# Minibinder variants against a Bacillaceae VOC domain-containing protein

A leucine on one of the target's helices marks this site, a hydrophobic side chain near loops rich in acidic residues. The target is a VOC domain-containing protein from Bacillaceae, and the binder is a 72-residue minibinder. Every binding outcome here is a prediction drawn from a computed structure, and nothing is measured.

Target sequence: MAFKIELFVIDLHQSIHFYQEILGCSLMKQGENSALFKNEDTFLLLTGESILDEDHYFKKRNLANKGVGVELILSVDDVNDHYEQITKVALGVIESPIKHQSWGATDFRVIDPDGYYIRLTSKG

Starting binder: GLEALEPYLTPYQREIYAARRAMYRRRLRRAARDHGGDPEEFREWARAIREFYLPQRENLLLQAKREAEARQ

The two are predicted to dock like this:
Amino acid sequence: MAFKIELFVIDLHQSIHFYQEILGCSLMKQGENSALFKNEDTFLLLTGESILDEDHYFKKRNLANKGVGVELILSVDDVNDHYEQITKVALGVIESPIKHQSWGATDFRVIDPDGYYIRLTSKG
Amino acid sequence: GLEALEPYLTPYQREIYAARRAMYRRRLRRAARDHGGDPEEFREWARAIREFYLPQRENLLLQAKREAEARQ
């Protein structure tokens, strides 16, 4: 049994840039209306939302509230290095600045071009 | 400017436009709260947030115009 996460995005090329160049995710393959990222054992599929029918669940109800109640968590080897690099080239994606948590984790949070919320955190 | 393109937005695109504008305004308010005590730091964050938002706004408006022209 395996998880794959699919995100419906307004501008596929902008989202590919965000996940590949800004976050450093590994692009595995790219189709006409999709891009598949693989990082270790996880898959993230980006799909251009223009392919969704007008009646699709995500087309009408969730446009303004994409990802509400969901936080994507990326465990990275060096969270401080990621934060430094992202703040140098794309400070505007930082939603919550880096913090050292009382339980030992270090994390920060970013927003993707569609509003999907992502936490980058130290590897446990 | 780009404001002249707003009439080309479909109802769907207008909802996207409004949601992104609301997110932009919300992020500016947070930056003022978190960094407002240092005017230089706040200015840098506000610029970065605007630079994140403006390309998304521009792309949506240009897309709307292209789609409207294709329907003619």

The binder meets the target with its second and third helices. Each round makes substitutions in the current lead, initially the starting binder, and is compared with it.

1. R27L and N59H change binder Arg27 in helix 2, which hydrogen-bonds to the backbone of target Gly92 and Ile94, and binder Asn59 in helix 3, which hydrogen-bonds to target Asp11. If both are introduced, binding is predicted to weaken, so the lead stays. The variant has no reliably modelled placement on the target. Lost polar contacts are a plausible cause, but neither substitution can be singled out.

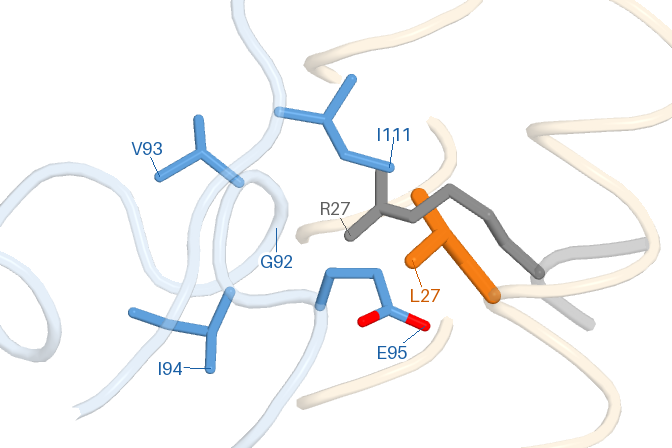
R27L beside target Gly92, Ile94 and Glu95, with the old side chain gray, the new one orange and target residues blue. The close-ups each come from a single predicted structure, whose polar contacts are dashed; the discussion ignores those that don't recur across predictions.

2. E44Q removes the charge from binder Glu44, a helix 3 residue resting against target Leu91. As modelled, it is a non-event for binding and is not kept. Gln44 makes the same contact, which suggests that this packing does not need a negative charge.

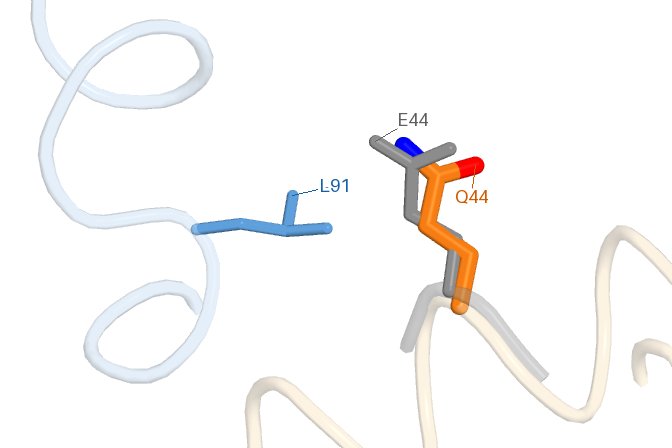
E44Q beside target Leu91.

3. E44K and I49L alter helix 3, where binder Glu44 lies against target Leu91 and binder Ile49 grazes target Gly92. For predicted binding, the pair is beneficial, and this variant becomes the current lead. Both new residues keep the old contacts, while binder Glu15 now reaches target Asn62 and binder Phe52 reaches target Asp112. A small shift in fit may be responsible, though the credit cannot be divided.

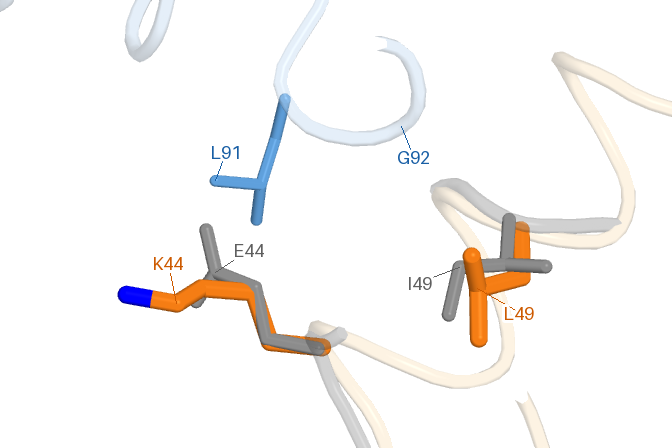
E44K and I49L with target Leu91 and Gly92.

4. R27Q shortens and neutralizes binder Arg27, which bonds to the backbone of target Gly92 and Ile94 and leans on target Ile111. For this substitution, predicted binding is lower, and the lead is unchanged. Gln27 only brushes target Ile94, Glu95 and Ile111. Glutamine can donate hydrogen bonds, but it probably lacks the reach to replace those of arginine.

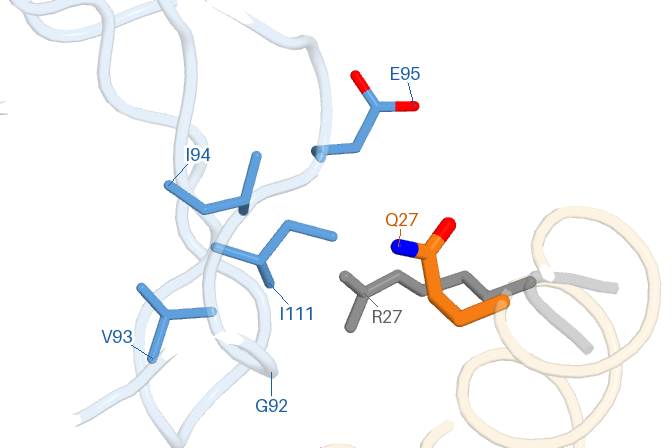
R27Q with target Gly92, Ile94, Glu95 and Ile111.

5. Y12V and R30K both fall in helix 2. Binder Tyr12 hydrogen-bonds to target Glu49 and rests on target Lys59, while binder Arg30 holds target Glu95 by a salt bridge and a backbone hydrogen bond. If the binder takes on both, its engagement is expected to be impaired, so neither is kept. Val12 meets target Leu63 instead, and Lys30 finds no lasting partner. Positive charge alone seems insufficient to hold target Glu95, but either change could cause the decline.

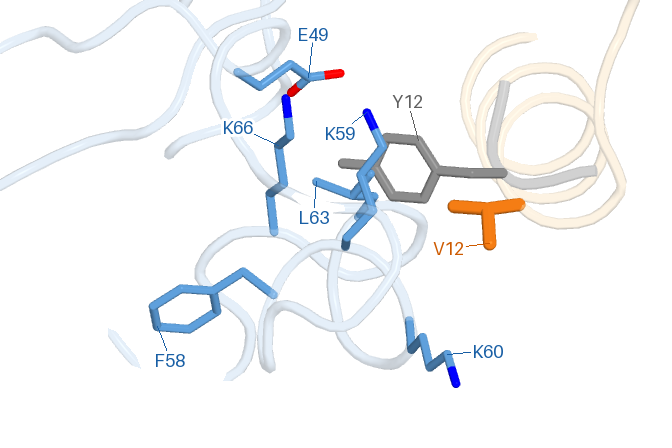
Y12V with target Glu49, Lys59 and Leu63.

6. A48K puts a long, charged side chain in place of binder Ala48, which sits against target Leu91 from helix 3. If it is introduced, binding is predicted to weaken sharply, and the lead stands. No dependable bound arrangement emerges, so new contacts cannot be read. The likely reason is that lysine does not fit a tight, nonpolar space suited to a methyl group.

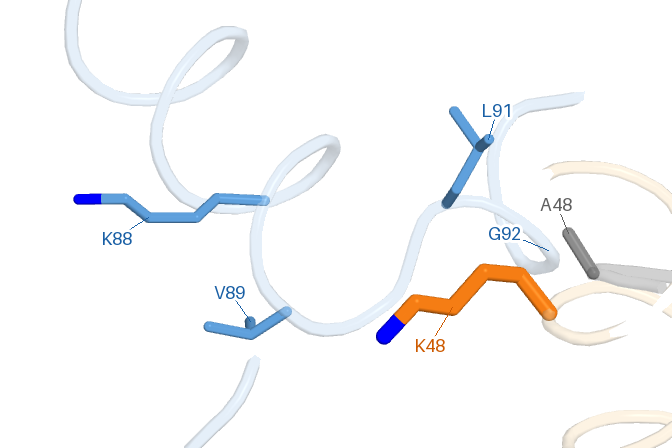
A48K with target Lys88, Val89, Leu91 and Gly92.

7. E15M and K44M replace binder Glu15 in helix 2, which touches target Asn62, and binder Lys44, which touches target Leu91. The prediction reads as a loss for binding, and the pair is dropped. Met15 moves to target Leu63, while Met44 stays on target Leu91. Both pairings look chemically reasonable, so the contacts do not explain the result.

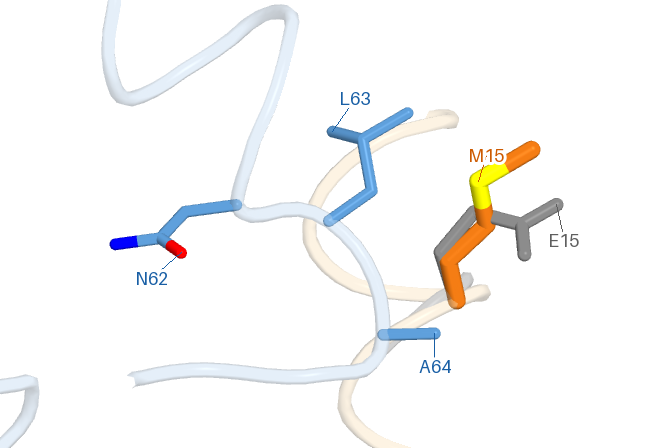
E15M with target Asn62, Leu63 and Ala64.

8. F52I swaps the ring of binder Phe52 in helix 3, which covers target Gly92, Val93, Ile111 and Asp112, for a branched side chain. For computed binding, the change is inconsequential, and the lead keeps phenylalanine. Ile52 retains only target Gly92 and Val93, while binder Arg20 picks up target Ile10. A sizeable hydrophobic group may be enough here, aromatic or not.

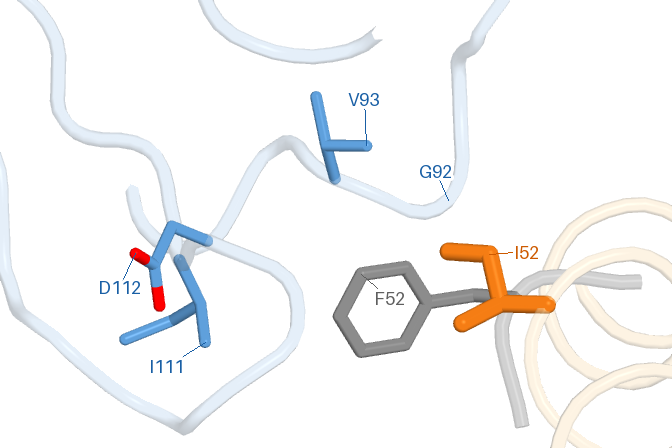
F52I with target Gly92, Val93, Ile111 and Asp112.

9. M23R places a charge at binder Met23, a helix 2 residue lying on target Ile111. Predicted binding is steady, and the substitution is not carried forward. Arg23 contacts target Ile111 and Gly115, although binder Arg27 and Phe52 lose touch with that isoleucine. The aliphatic stem of arginine probably stands in for methionine.

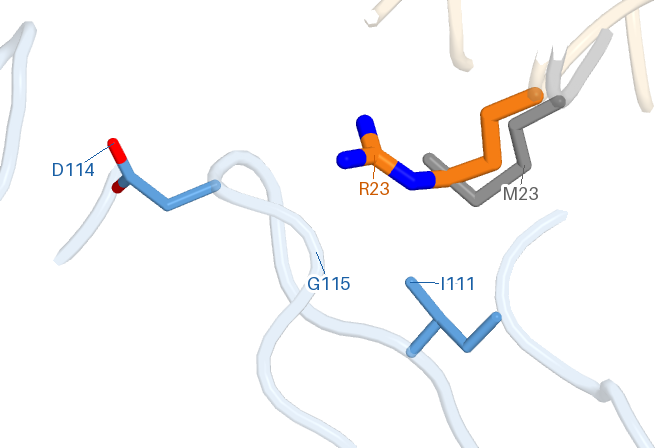
M23R with target Ile111, Asp114 and Gly115.

10. F52T and P55N change binder Phe52, on the target patch around Gly92 and Val93, and binder Pro55, which skims target Gln14 from helix 3. With both in the binder, engagement is expected to be impaired, and the lead stays. Thr52 hardly reaches target Gly92, and Asn55 has no consistent contact. Reduced hydrophobic packing is a likely contributor, though replacing proline could also reshape the helix.

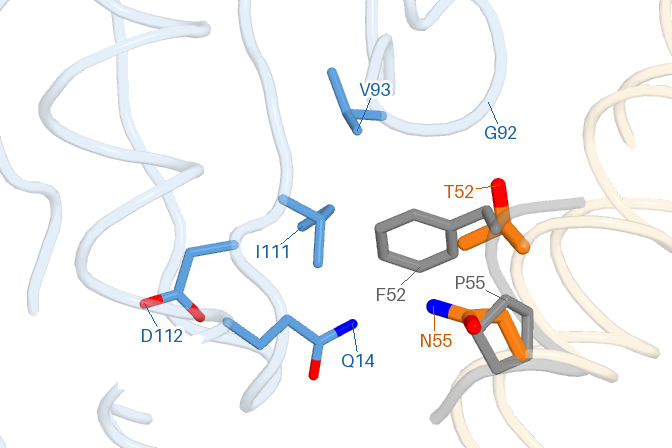
F52T and P55N with target Gln14, Gly92, Val93 and Ile111.

11. Y12F removes the hydroxyl from binder Tyr12, which hydrogen-bonds to target Glu49 and lies along target Lys59. If it is introduced, modelled binding weakens, so tyrosine stays. Phe12 rests against target Lys59 and Leu63 without the hydrogen bond. A wholly nonpolar ring may suit these charged surroundings poorly, but this does not establish that the bond itself is required.

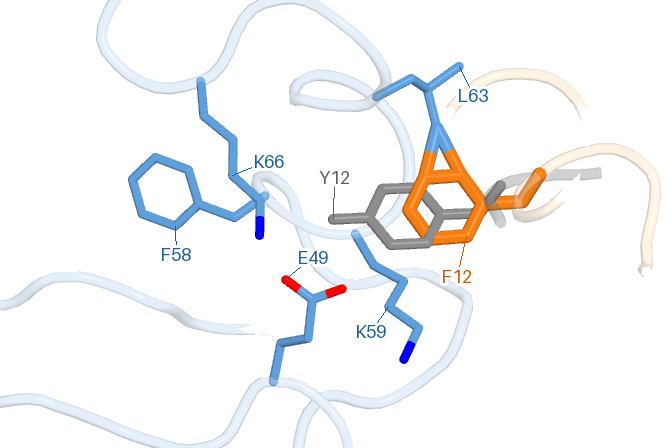
Y12F with target Glu49, Lys59 and Leu63.

12. L60F enlarges binder Leu60, a helix 3 residue just within reach of target Ile10. By the prediction, it is a non-event for binding and is not adopted. Phe60 settles against that isoleucine, but binder Phe52 loses target Ile111 and Asp112. Packing gained in one place may be offset in another.

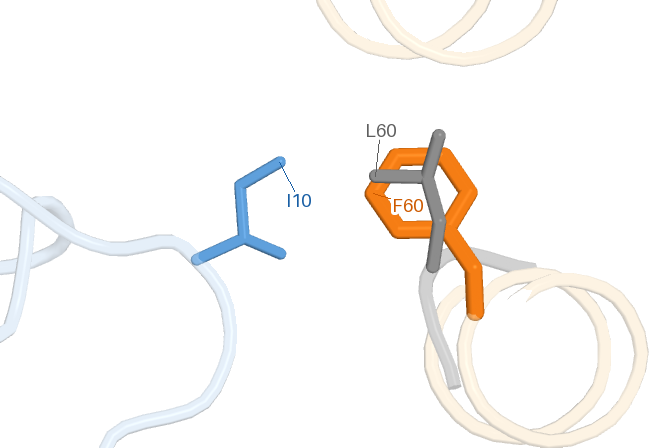
L60F beside target Ile10.

13. Y12D puts a short acid in place of binder Tyr12, the partner of target Glu49 and Lys59. For predicted binding, it is inconsequential, and the lead is unchanged. Asp12 makes no lasting contact, while binder Gln56 gains a hydrogen bond to the backbone of target Pro113. That bond may compensate, but the contacts do not clearly explain why aspartate is tolerated when phenylalanine is not.

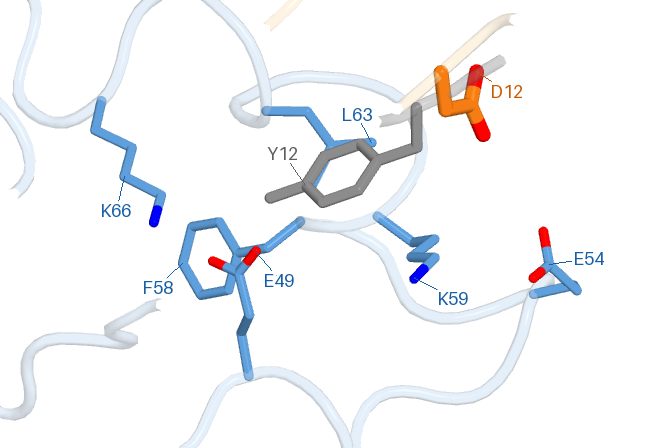
Y12D with target Glu49, Glu54, Lys59 and Lys66.

14. F52S strips the ring from binder Phe52, which spans target Gly92, Val93, Ile111 and Asp112. For this variant, computed binding is lower, and it is set aside. Ser52 reaches only target Gly92. Together with the isoleucine and threonine variants, this suggests that the position needs nonpolar bulk.

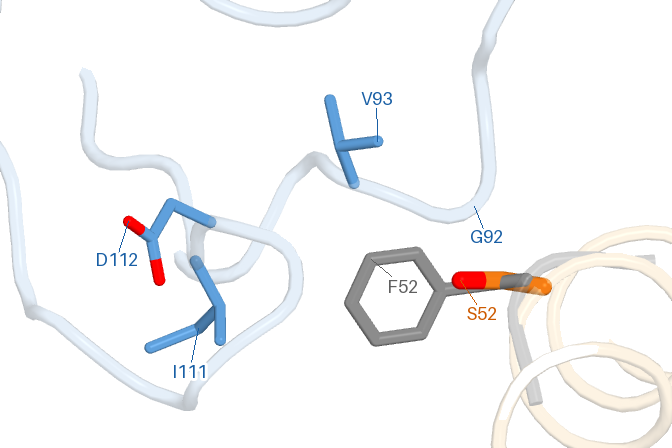
F52S with target Gly92, Val93, Ile111 and Asp112.

15. N59S shortens binder Asn59, the hydrogen-bond partner of target Asp11. If the binder takes it on, engagement is expected to be greatly enhanced, and this variant becomes the current lead. Ser59 keeps that bond, fits closely against the aspartate and adds a hydrogen bond to target Gln14. A compact hydroxyl probably lets helix 3 seat more snugly against this loop.

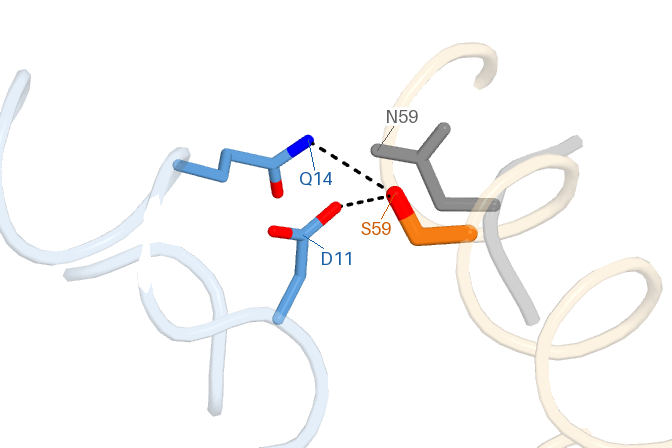
N59S with target Asp11 and Gln14.

16. Q63A trims binder Gln63, a helix 3 residue in marginal contact with target Ser50. With it introduced, binding is predicted to improve, and the substitution joins the current lead. Ala63 only grazes target Ile10, but binder Thr10, in a loop, now meets target Glu54. The benefit may be indirect, with a smaller side chain allowing nearby surfaces to approach.

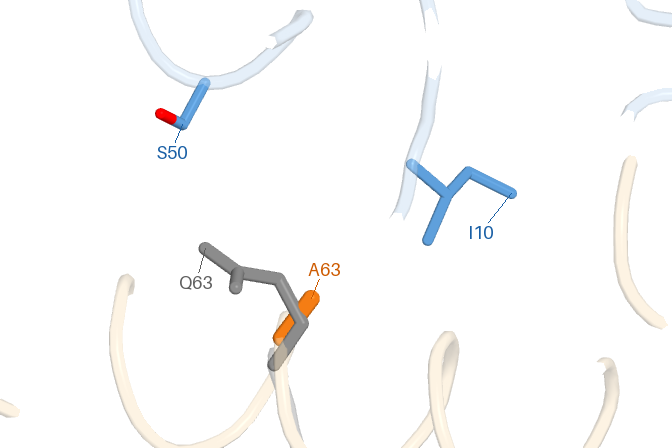
Q63A with target Ile10 and Ser50.

17. S59K and E67N replace binder Ser59, bonded to target Asp11, and binder Glu67 in helix 3, which sits near the like charge of target Glu54. As modelled, the pair is a large loss for binding and is not kept. Lys59 forms a salt bridge with target Asp11, and Asn67 has no stable contact. Binder Thr10 leaves target Glu54, and binder Arg27 loses the salt bridge it makes to target Glu95 in the lead. Lysine's length may disturb the fit despite its favorable charge, though its effect is not isolated.

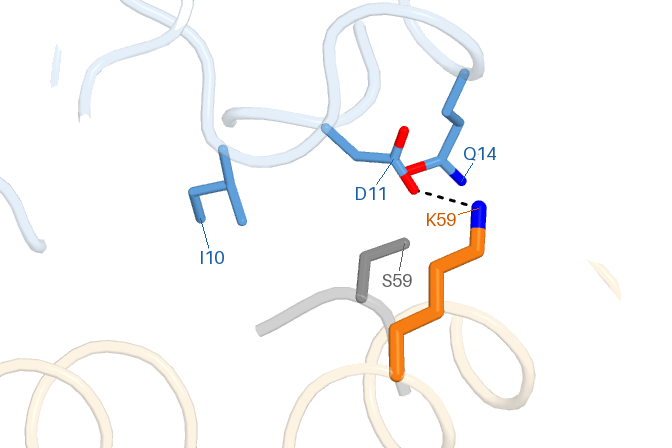
S59K with target Ile10, Asp11 and Gln14.

18. Y12R and S59Y change binder Tyr12, which contacts target Glu49 and Lys59, and binder Ser59, which contacts target Asp11. For predicted binding, the combination is harmful, and the lead stands. Arg12 bonds to the backbone of target Lys59 but brings positive charges together. Tyr59 lies against target Ile10 and Asp11 without a hydrogen bond. Repulsion, added bulk or the missing bond could each contribute.

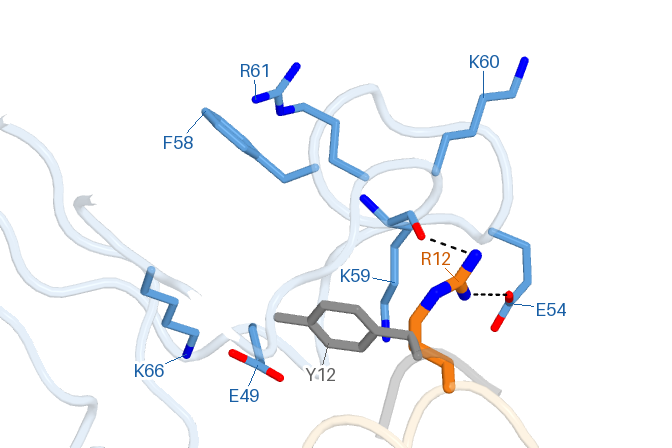
Y12R with target Glu49, Glu54 and Lys59.

19. R27A cuts back binder Arg27, which bonds to the backbone of target Gly92 and Ile94, pairs with target Glu95 and leans on target Ile111. For this substitution, predicted binding is much lower, so arginine stays. Ala27 has no persistent contact, and binder Arg20 also loses its bond to the backbone of target Asp114. Arginine at position 27 appears to anchor helix 2, consistent with the glutamine and leucine variants.

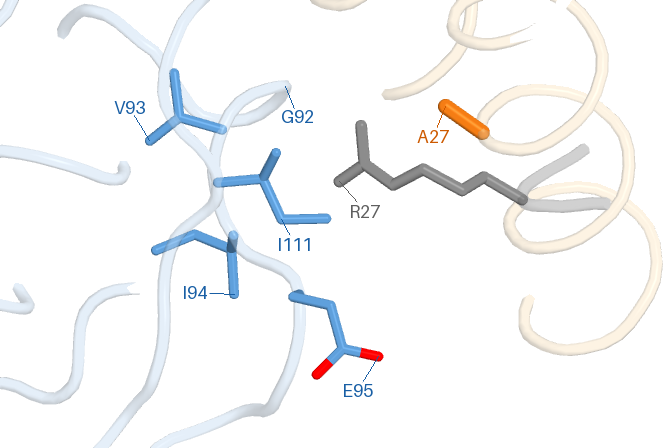
R27A with target Gly92, Ile94, Glu95 and Ile111.

The best design overall is the lead from round 16, carrying E44K, I49L, N59S and Q63A. It is predicted to bind far better than the starting binder, and its interface is modelled with confidence.

Final binder: GLEALEPYLTPYQREIYAARRAMYRRRLRRAARDHGGDPEEFRKWARALREFYLPQRESLLLAAKREAEARQ

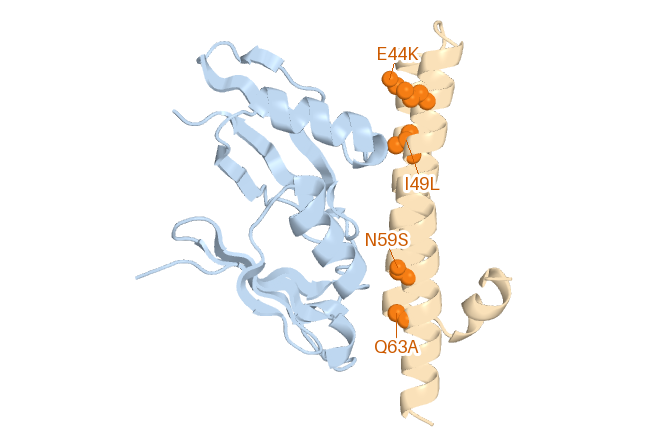
The final complex, with the target pale blue, the binder pale orange and side chains that differ from the start as orange spheres.

On binder helix 2, the predictions favor arginine at 27, reaching the backbone of target Gly92 and Ile94 and the charge of target Glu95. Binder Arg30 also engages that glutamate, although it is never varied alone. Position 23 accepts methionine or arginine against target Ile111. At 12, tyrosine and aspartate fare alike, while phenylalanine fares worse.

On binder helix 3, they favor alanine at 48 against target Leu91, a substantial hydrophobic residue at 52 over target Gly92 and Val93, serine at 59 beside target Asp11, and alanine at 63. Binder Lys44 and Leu49 are supported only as a pair. The predictions argue against shortening residue 27, placing lysine at 48 or making 52 small and polar. Large side chains at 59 also look unfavorable, though that evidence comes only from paired substitutions.